# Fitting a nanobody to translation initiation factor 1A

How does a binder hold a surface that mixes charge with grease? At this site on translation initiation factor 1A, from the TACK group of archaea, the strands set arginine and lysine beside leucine and isoleucine, while the loops add aromatic and polar groups. Covering the hydrophobic atoms risks stripping water from their charged neighbours.

Target sequence: MSKNEEGSSRELVLPGEGQLVGVVAQLLGFNRVKVKCADGKTRICRIPGKMIKKIWLREGDLVLVAPWDFQSDQKGDIIWRYDRNEIKILKSKGLLGVLA

Starting nanobody: EVQLVESGGGVVQPGGSLRLSCAASGSISNVSVMAWYRQAPGKQRELVALILDDGAINSADSVKGRFTISRVNAKDTVYLQMNSLRPEDTALYYCYMFESVGRSSYDYWGQGTLVTVSS

Structure prediction before any mutation:
């Protein structure tokens, strides 16, 4: 993993309180994304400005969604994109919900 | 149940204008995305423009500056004003709307309206 031991280039980000996993259903442009979430709801999500340079999405990617306080069933922020190994860990922890 | 009905297509000369309209035939609660797609013969369907319920708009590069999308939320209606039309804009134009209510989500597609730009 690391060259010096000092660090990992990437820690696994698990859903915090109120957060959930989702799958990218459609890229809508302007950093807007339609996401089918683990709770069965489909949200129109945005990629916050601070995350735009850190994540690059394709349809089918698994992402971490933070629903907004307003319209939480319909809207959210995408705050992480998972890779294949991380998806396996999420599945083993039961975090995929209806997505599994 | 709910069907999208497009209108406004037709035959026009290059440089001309058309205005497409699309309305839902029934009630839709919360339409978060309205869009226009098009498909030319032998090509894949492509997004032309979309408009979100917060007013955000995205358009394909090939139509920027020439096409303007707008919506009237109270009527579940979306419009596409097409100016400076070119032969390559010839296609079947489809209306699209998306809503999410609770755990259900609905994708609505129109049957399309033909736009032909010929000299």
């Amino acid at each position: 993993m690391s060259k010096n031991e000092e660090g990992s280039s990437r820690e696994l980000v698990l859903p915090g309180e109120g957060q959930l996993v989702g799958v990218v259903a459609q890229l809508l442009g302007f950093n807007r994304v339609k996401v089918k979430c683990a709770d069965g709801k489909t949200r129109i999500c945005r990629i916050p400005g601070k995350m735009i340079k850190k994540i690059w999405l394709r349809e089918g990617d698994l992402v971490l969604v933070a629903p907004w306080d307003f319209q939480s069933d319909q809207k959210g922020d995408i705050i992480w994109r998972y890779d294949r190994n991380e998806i396996k860990i999420l599945k083993s922890k039961g975090l995929l919900g209806v997505l599994a | 149940e709910v069907q999208l009905v497009e209108s406004g297509g037709g035959v026009v000369q290059p440089g001309g204008s058309l205005r497409l309209s699309c309305a839902a035939s029934g009630s839709i609660s919360n339409v978060s995305v309205m869009a226009w797609y098009r498909q030319a013969p032998g090509k894949q369907r492509e997004l032309v423009a979309l408009i979100l319920d917060d007013g955000a708009i995205n358009s394909a590069d090939s139509v920027k500056g020439r096409f303007t999308i707008s919506r009237v939320n109270a009527k579940d209606t979306v419009y596409l004003q097409m100016n400076s039309l070119r032969p390559e804009d010839t296609a079947l134009y489809y209306c699209y709307m998306f809503e999410s209510v609770g755990r259900s989500s609905y994708d609505y597609w129109g049957q399309g309206t033909l736009v032909t730009v010929s000299s």

Residues are numbered sequentially along each chain, not by an antibody scheme. All structures and binding effects here are computed rather than measured, and they may be mistaken. Each variant is compared with the parent sequence, the best design up to that point.

## 1. Y96L

Problem: Which is predicted to bind more tightly, the Y96L variant or the parent sequence?

Solution: The parent sequence. In the binder's CDR3, Tyr96 hydrogen-bonds to the target's Lys34. Leucine has neither the hydroxyl nor the reach, a plausible reason why the variant cannot be placed reliably on the target.

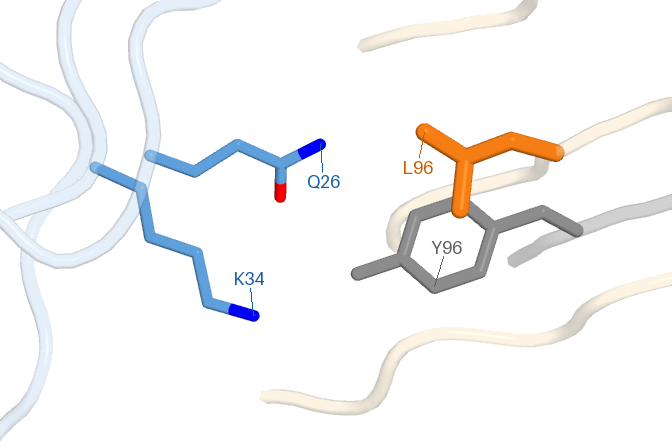
Y96L near the target's Gln26 and Lys34, with the old side chain gray, the new one orange and target residues blue. Dashes in these pictures mark polar contacts in a single prediction; the discussion ignores those that don't recur across predictions.

## 2. N58F

Problem: How would you characterise the modelled effect of N58F on binding?

Solution: Unfavourable. Asn58, in the binder's CDR2, hydrogen-bonds to the backbone of the target's Leu28. Phenylalanine cannot make that bond and needs more room. Either could matter, but the modelled complex is too uncertain to tell.

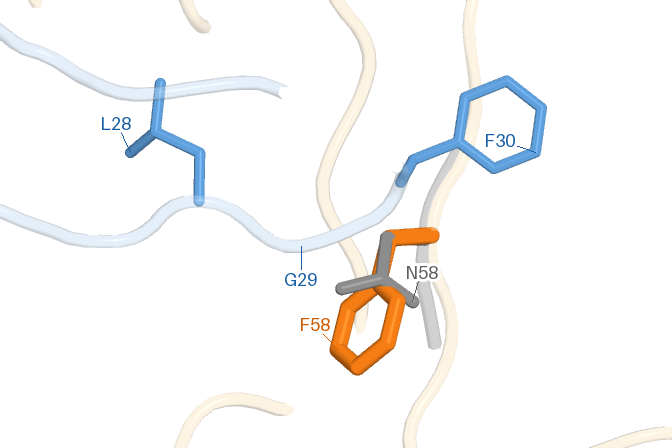
N58F with the target's Leu28, Gly29 and Phe30.

## 3. L52P

Problem: Would the L52P variant be expected to bind more weakly than the parent sequence, or more strongly?

Solution: More strongly, so L52P is carried forward. Leu52 in CDR2 rests against the target's Arg32, which proline only grazes. Elsewhere, the binder's Leu50 and Asn58 let go of the target's Leu28, Leu50 and framework Leu47 settle on its Phe30, and the binder's Asp53 gains a hydrogen bond to its Gln71. Proline's compact, rigid ring may favour this different seating.

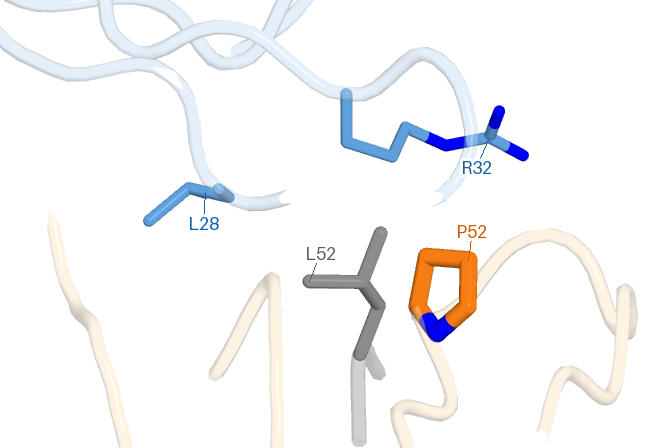
L52P with the target's Leu28 and Arg32.

## 4. D54T + S100D

Problem: Is the predicted effect of D54T + S100D on affinity positive, negative or null?

Solution: Strongly negative, with no dependable binding arrangement. Asp54 in CDR2 forms a salt bridge with the target's Arg32 and lies against its Trp68; threonine lacks the charge. Ser100 in CDR3 hydrogen-bonds to the backbone of the target's Thr42, where a carboxylate may fit poorly. The blame cannot be divided.

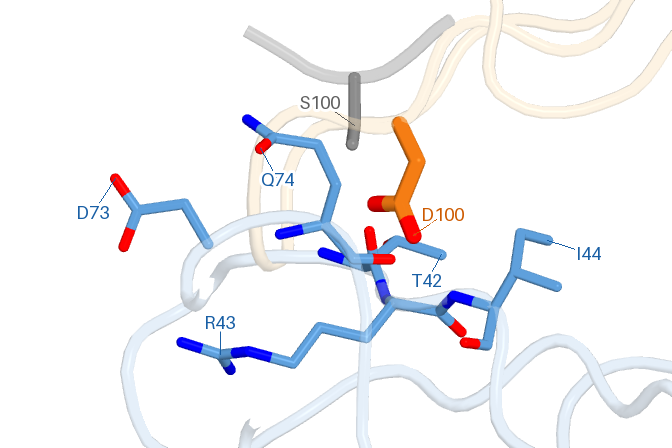
S100D, laid onto the parent's pose, with the target's Thr42, Arg43, Ile44, Asp73 and Gln74.

## 5. F98E

Problem: Could F98E cost the binder some of its predicted grip?

Solution: Yes, a great deal. The ring of Phe98 in CDR3 covers the target's Lys34, Thr42 and Ile44. Glutamate might seem a good partner for lysine, but no convincing complex emerges. It probably sacrifices broad packing and puts a charge against isoleucine.

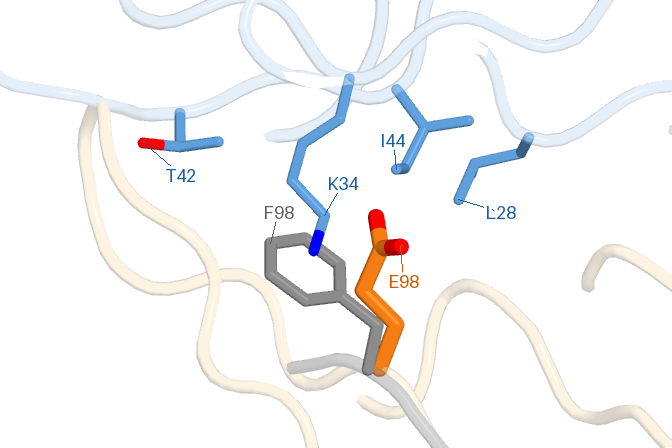
F98E, laid onto the parent's pose, with the target's Leu28, Lys34, Thr42 and Ile44.

## 6. P52M + A56K

Problem: Between P52M + A56K and the parent sequence, which has the tighter computed binding?

Solution: Neither; they look equivalent, and the parent stays. In CDR2, Met52 reaches the target's Arg32 and Ile44, while Lys56 merely brushes Arg32, as alanine does. The binder's Leu50 also meets Arg32, but its Asp54 loses both the Arg32 salt bridge and the Trp68 contact. Gains and losses may cancel.

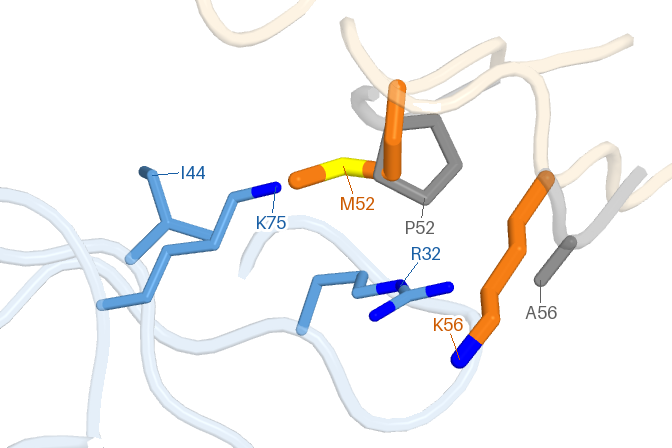
P52M + A56K with the target's Arg32, Ile44 and Lys75.

## 7. P52F

Problem: What is P52F predicted to do to binding?

Solution: Binding suffers. Phe52 presses on the target's Leu28, Arg32 and Ile44, far more than proline touches. The binder's Ala56 meets the target's Phe30, and its Asn58 regains the Leu28 backbone bond and lies against Gly29. However, the binder's Leu47 and Leu50 leave Phe30, and its Asp53 releases the target's Gln71. The bulky ring appears to undo the seating that proline allows.

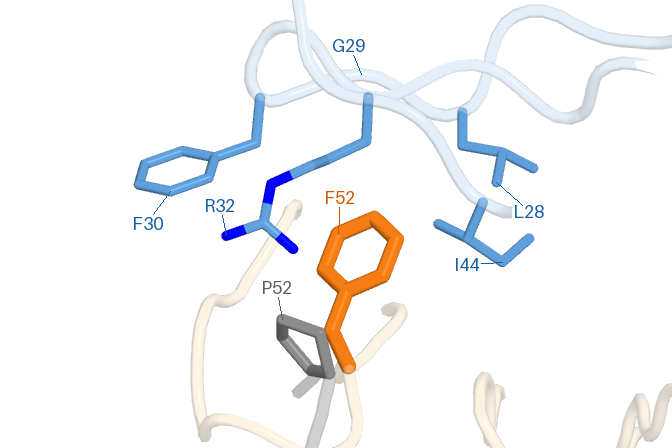
P52F with the target's Leu28, Gly29, Phe30, Arg32 and Ile44.

## 8. S32L

Problem: Should we expect weaker or stronger binding from S32L?

Solution: Stronger, most likely, and S32L joins the parent sequence. Ser32 in CDR1 hardly reaches the target's Ile44, whereas leucine packs against both Ile44 and Gln74. The added hydrophobic cover seems to outweigh a lost contact between the binder's Asp54 and the target's Trp68.

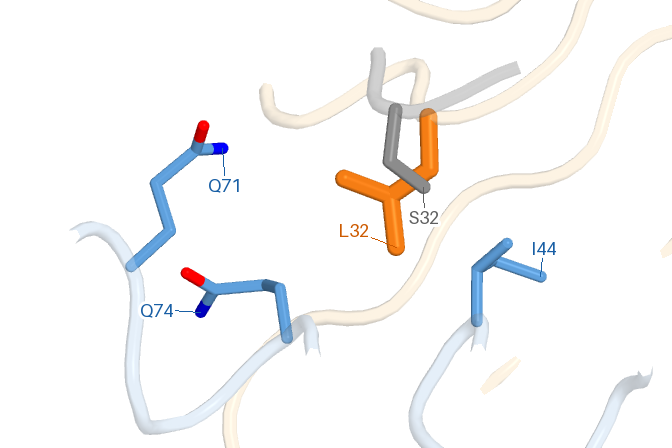
S32L with the target's Ile44, Gln71 and Gln74.

## 9. S59A

Problem: Does S59A have a positive, negative or null effect on computed affinity?

Solution: Null, so the parent keeps serine. Either side chain at this CDR2 position only skims the target's Phe30, suggesting that the hydroxyl contributes little.

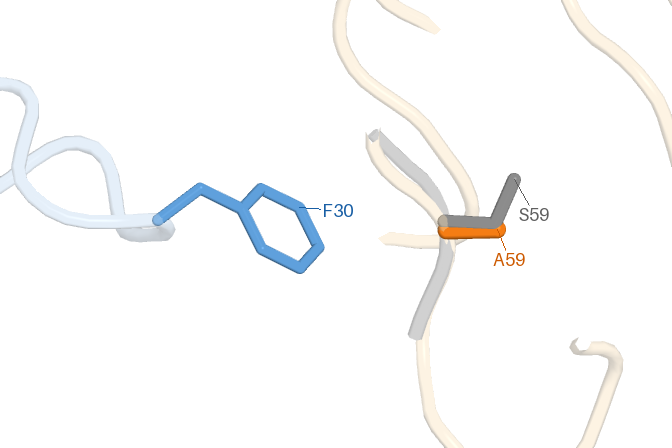
S59A with the target's Phe30.

## 10. P52R + Y96G

Problem: Could P52R + Y96G loosen the modelled grip?

Solution: Yes, severely, leaving no trustworthy pose. Arginine in CDR2 would bring a long, positive side chain near the target's Arg32, while glycine in CDR3 removes the hydrogen bond to its Lys34. Either edit could be responsible.

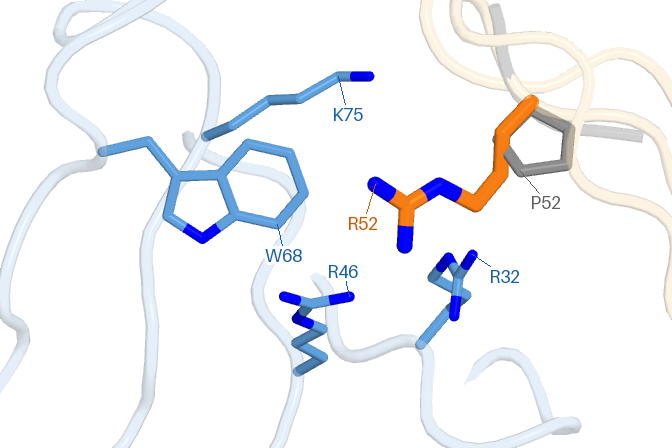
P52R, laid onto the parent's pose, with the target's Arg32, Arg46, Trp68 and Lys75.

## 11. P52F + S105T

Problem: Compare P52F + S105T with the parent sequence: which is predicted to hold the target more tightly?

Solution: The parent sequence. In CDR3, Thr105 packs against the target's Thr42, which serine scarcely touches. But Phe52 again meets the target's Leu28, Arg32 and Ile44, with the same rearrangement away from the leucine packing on Phe30 and the bond to Gln71. Since P52F also loses alone, it is the likelier cause.

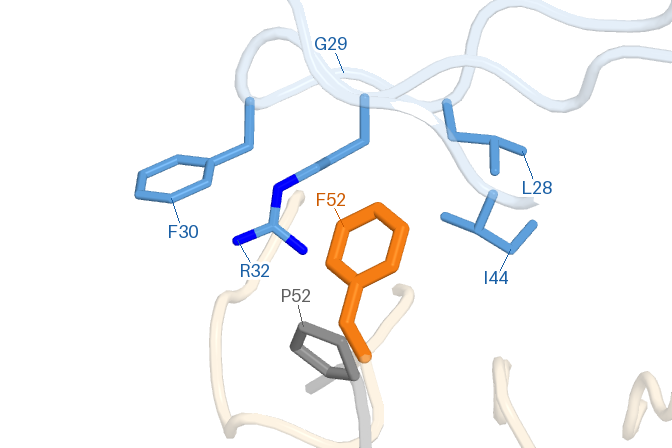
P52F with the target's Leu28, Gly29, Phe30, Arg32 and Ile44.

## 12. V33P + R103Y

Problem: How would you describe the computed effect of V33P + R103Y on binding?

Solution: Very unfavourable, and the binder's placement becomes uncertain. Val33 in CDR1 rests on the target's Ile44, while Arg103 in CDR3 hydrogen-bonds to the backbone of its Asp39 and lies against Gly40. Proline may distort the binder's backbone, and tyrosine may miss arginine's bond. Their effects cannot be separated.

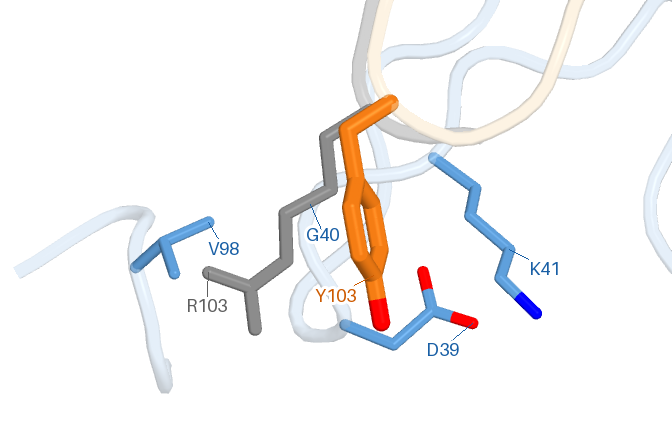
R103Y with the target's Asp39, Gly40, Lys41 and Val98.

## 13. L50W

Problem: Would L50W be predicted to weaken binding or strengthen it?

Solution: Weaken it greatly. Leu50 in CDR2 fits against the target's Phe30. Tryptophan could in principle stack with that ring, yet no credible complex is found. The space probably cannot take a side chain much larger than leucine.

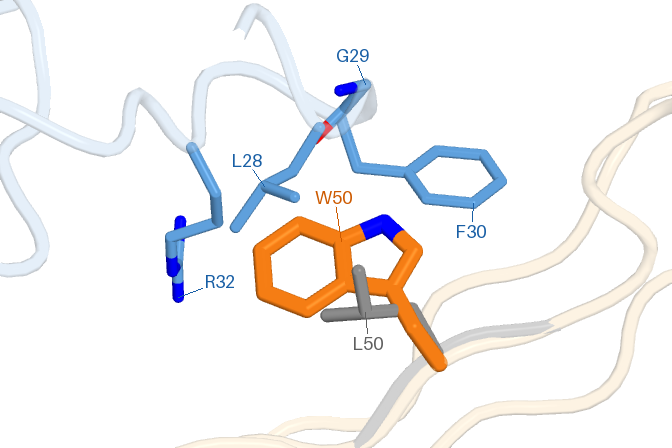
L50W, laid onto the parent's pose, with the target's Leu28, Gly29, Phe30 and Arg32.

## 14. D53Q + S105T

Problem: Is the modelled effect of D53Q + S105T on affinity positive, negative or null?

Solution: Positive, and both edits are carried forward. Asp53 in CDR2 has a hydrogen bond to the target's Gln71 and a salt bridge with its Lys75. The longer, neutral glutamine hydrogen-bonds to both and lies along Lys75. Thr105 in CDR3 closes on the target's Thr42, and the binder's Pro52 now packs against its Arg32. Closer fit may repay the lost charge, though the credit belongs to the pair.

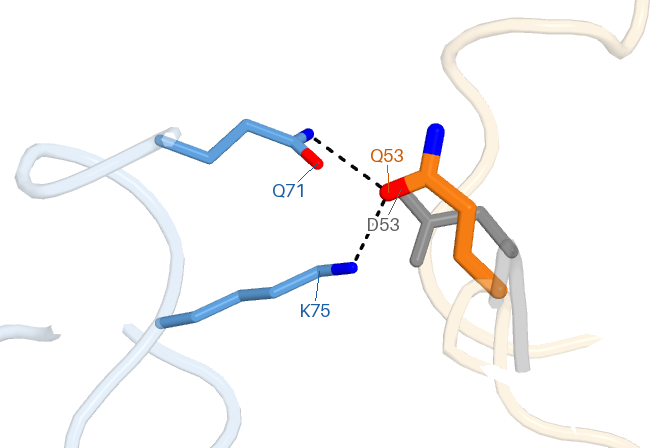
D53Q with the target's Gln71 and Lys75.

## 15. L50F + Y96F

Problem: Might L50F + Y96F cost the binder some of its computed hold?

Solution: Yes, much of it, and no pose is well supported. Phe50 adds bulk where leucine meets the target's Phe30, and Phe96 lacks the hydroxyl that bonds to its Lys34. Both changes echo earlier losses, but neither is isolated here.

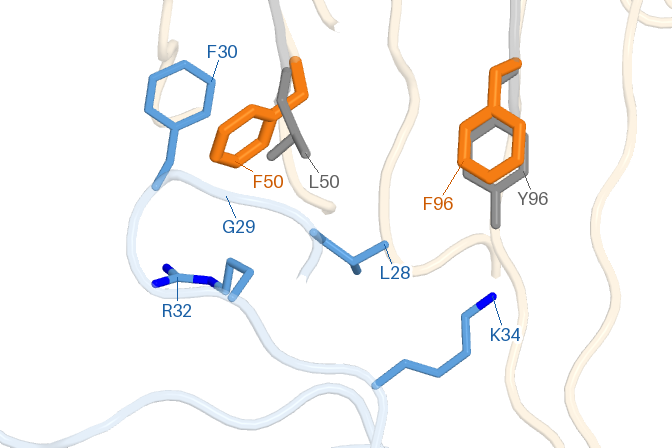
L50F + Y96F, laid onto the parent's pose, with the target's Leu28, Gly29, Phe30, Arg32 and Lys34.

## 16. L50R + D54G

Problem: Which should bind more tightly by prediction, L50R + D54G or the parent sequence?

Solution: The parent sequence, by far; the variant has no reliable fit. Arg50 would put a long, charged chain against the target's Phe30, near its Arg32. Gly54 removes a side chain that in this parent again rests on the target's Trp68, and may loosen CDR2. Both could contribute.

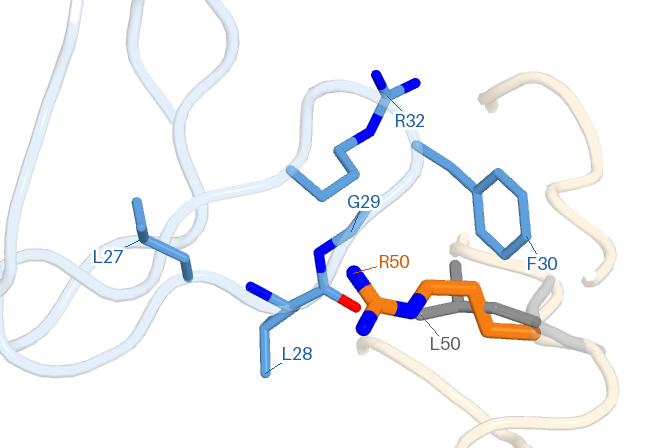
L50R, laid onto the parent's pose, with the target's Leu27, Leu28, Gly29, Phe30 and Arg32.

## 17. T105V

Problem: How does T105V affect predicted binding?

Solution: Unfavourably. Threonine and valine have nearly the same shape, and both pack against the target's Thr42, so the contacts do not explain the loss. The hydroxyl may help through solvation or the conformation of CDR3.

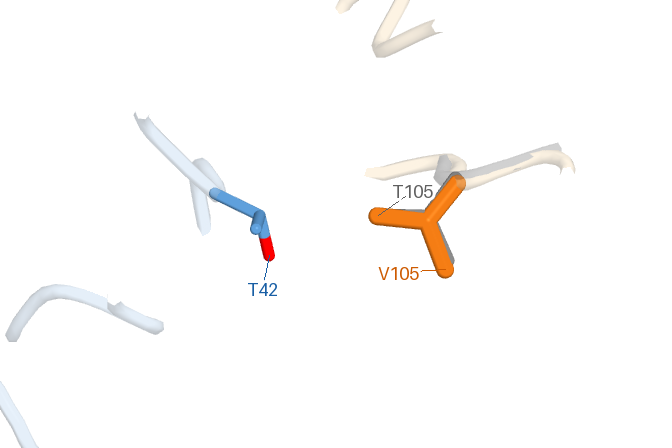
T105V with the target's Thr42.

## 18. L32S + Q53D

Problem: Would L32S + Q53D be expected to bind more weakly or more strongly than the parent sequence?

Solution: More weakly, so the parent stays. Ser32 gives up the target's Gln74 and most of the contact with Ile44. Asp53 restores the salt bridge to the target's Lys75 but loses glutamine's packing there and its bond to Gln71, and the binder's Pro52 eases off the target's Arg32. The restored charge apparently cannot make up for these combined losses.

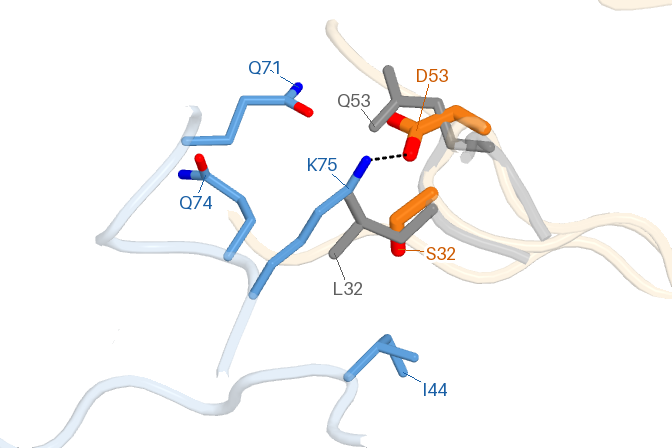
L32S + Q53D with the target's Ile44, Gln71, Gln74 and Lys75.

## What this target wants

The best design carries S32L + L52P + D53Q + S105T. It is predicted to bind far better than the starting nanobody, with a confidently modelled interface.

Final sequence: EVQLVESGGGVVQPGGSLRLSCAASGSISNVLVMAWYRQAPGKQRELVALIPQDGAINSADSVKGRFTISRVNAKDTVYLQMNSLRPEDTALYYCYMFESVGRSTYDYWGQGTLVTVSS

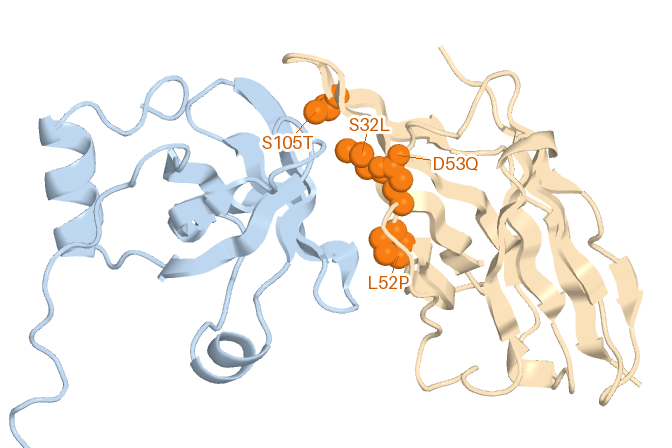
The final complex, with the target pale blue, the binder pale orange and side chains that differ from the start as orange spheres.

The predictions favour well-fitted hydrophobic cover of two patches. The binder's Leu32, Val33 and aromatic Phe98 gather on the target's Ile44, while its Leu47, Leu50 and Asn58 meet the target's Phe30. Position 50 does best with leucine and position 52 with compact proline, although methionine is tolerated there alongside A56K.

Around these patches, the favoured design keeps well-placed polar groups. The binder's Tyr96 and Asp107 hold the target's Lys34 by a hydrogen bond and a salt bridge, and its Ser100 and Arg103 bond to the target's backbone at Thr42 and Asp39. Its Gln53 spans the target's Gln71 and Lys75, Asp54 rests on Trp68, and Thr105 suits Thr42 better than valine does. Several of these choices are tested only in pairs or not at all, so their individual worth is less certain.

The predictions argue against added bulk at binder position 50, phenylalanine at 52, glutamate at 98 and replacing Tyr96. On this lysine- and arginine-bearing surface, neither an extra acid nor a larger side chain is expected to help unless it preserves the surrounding fit.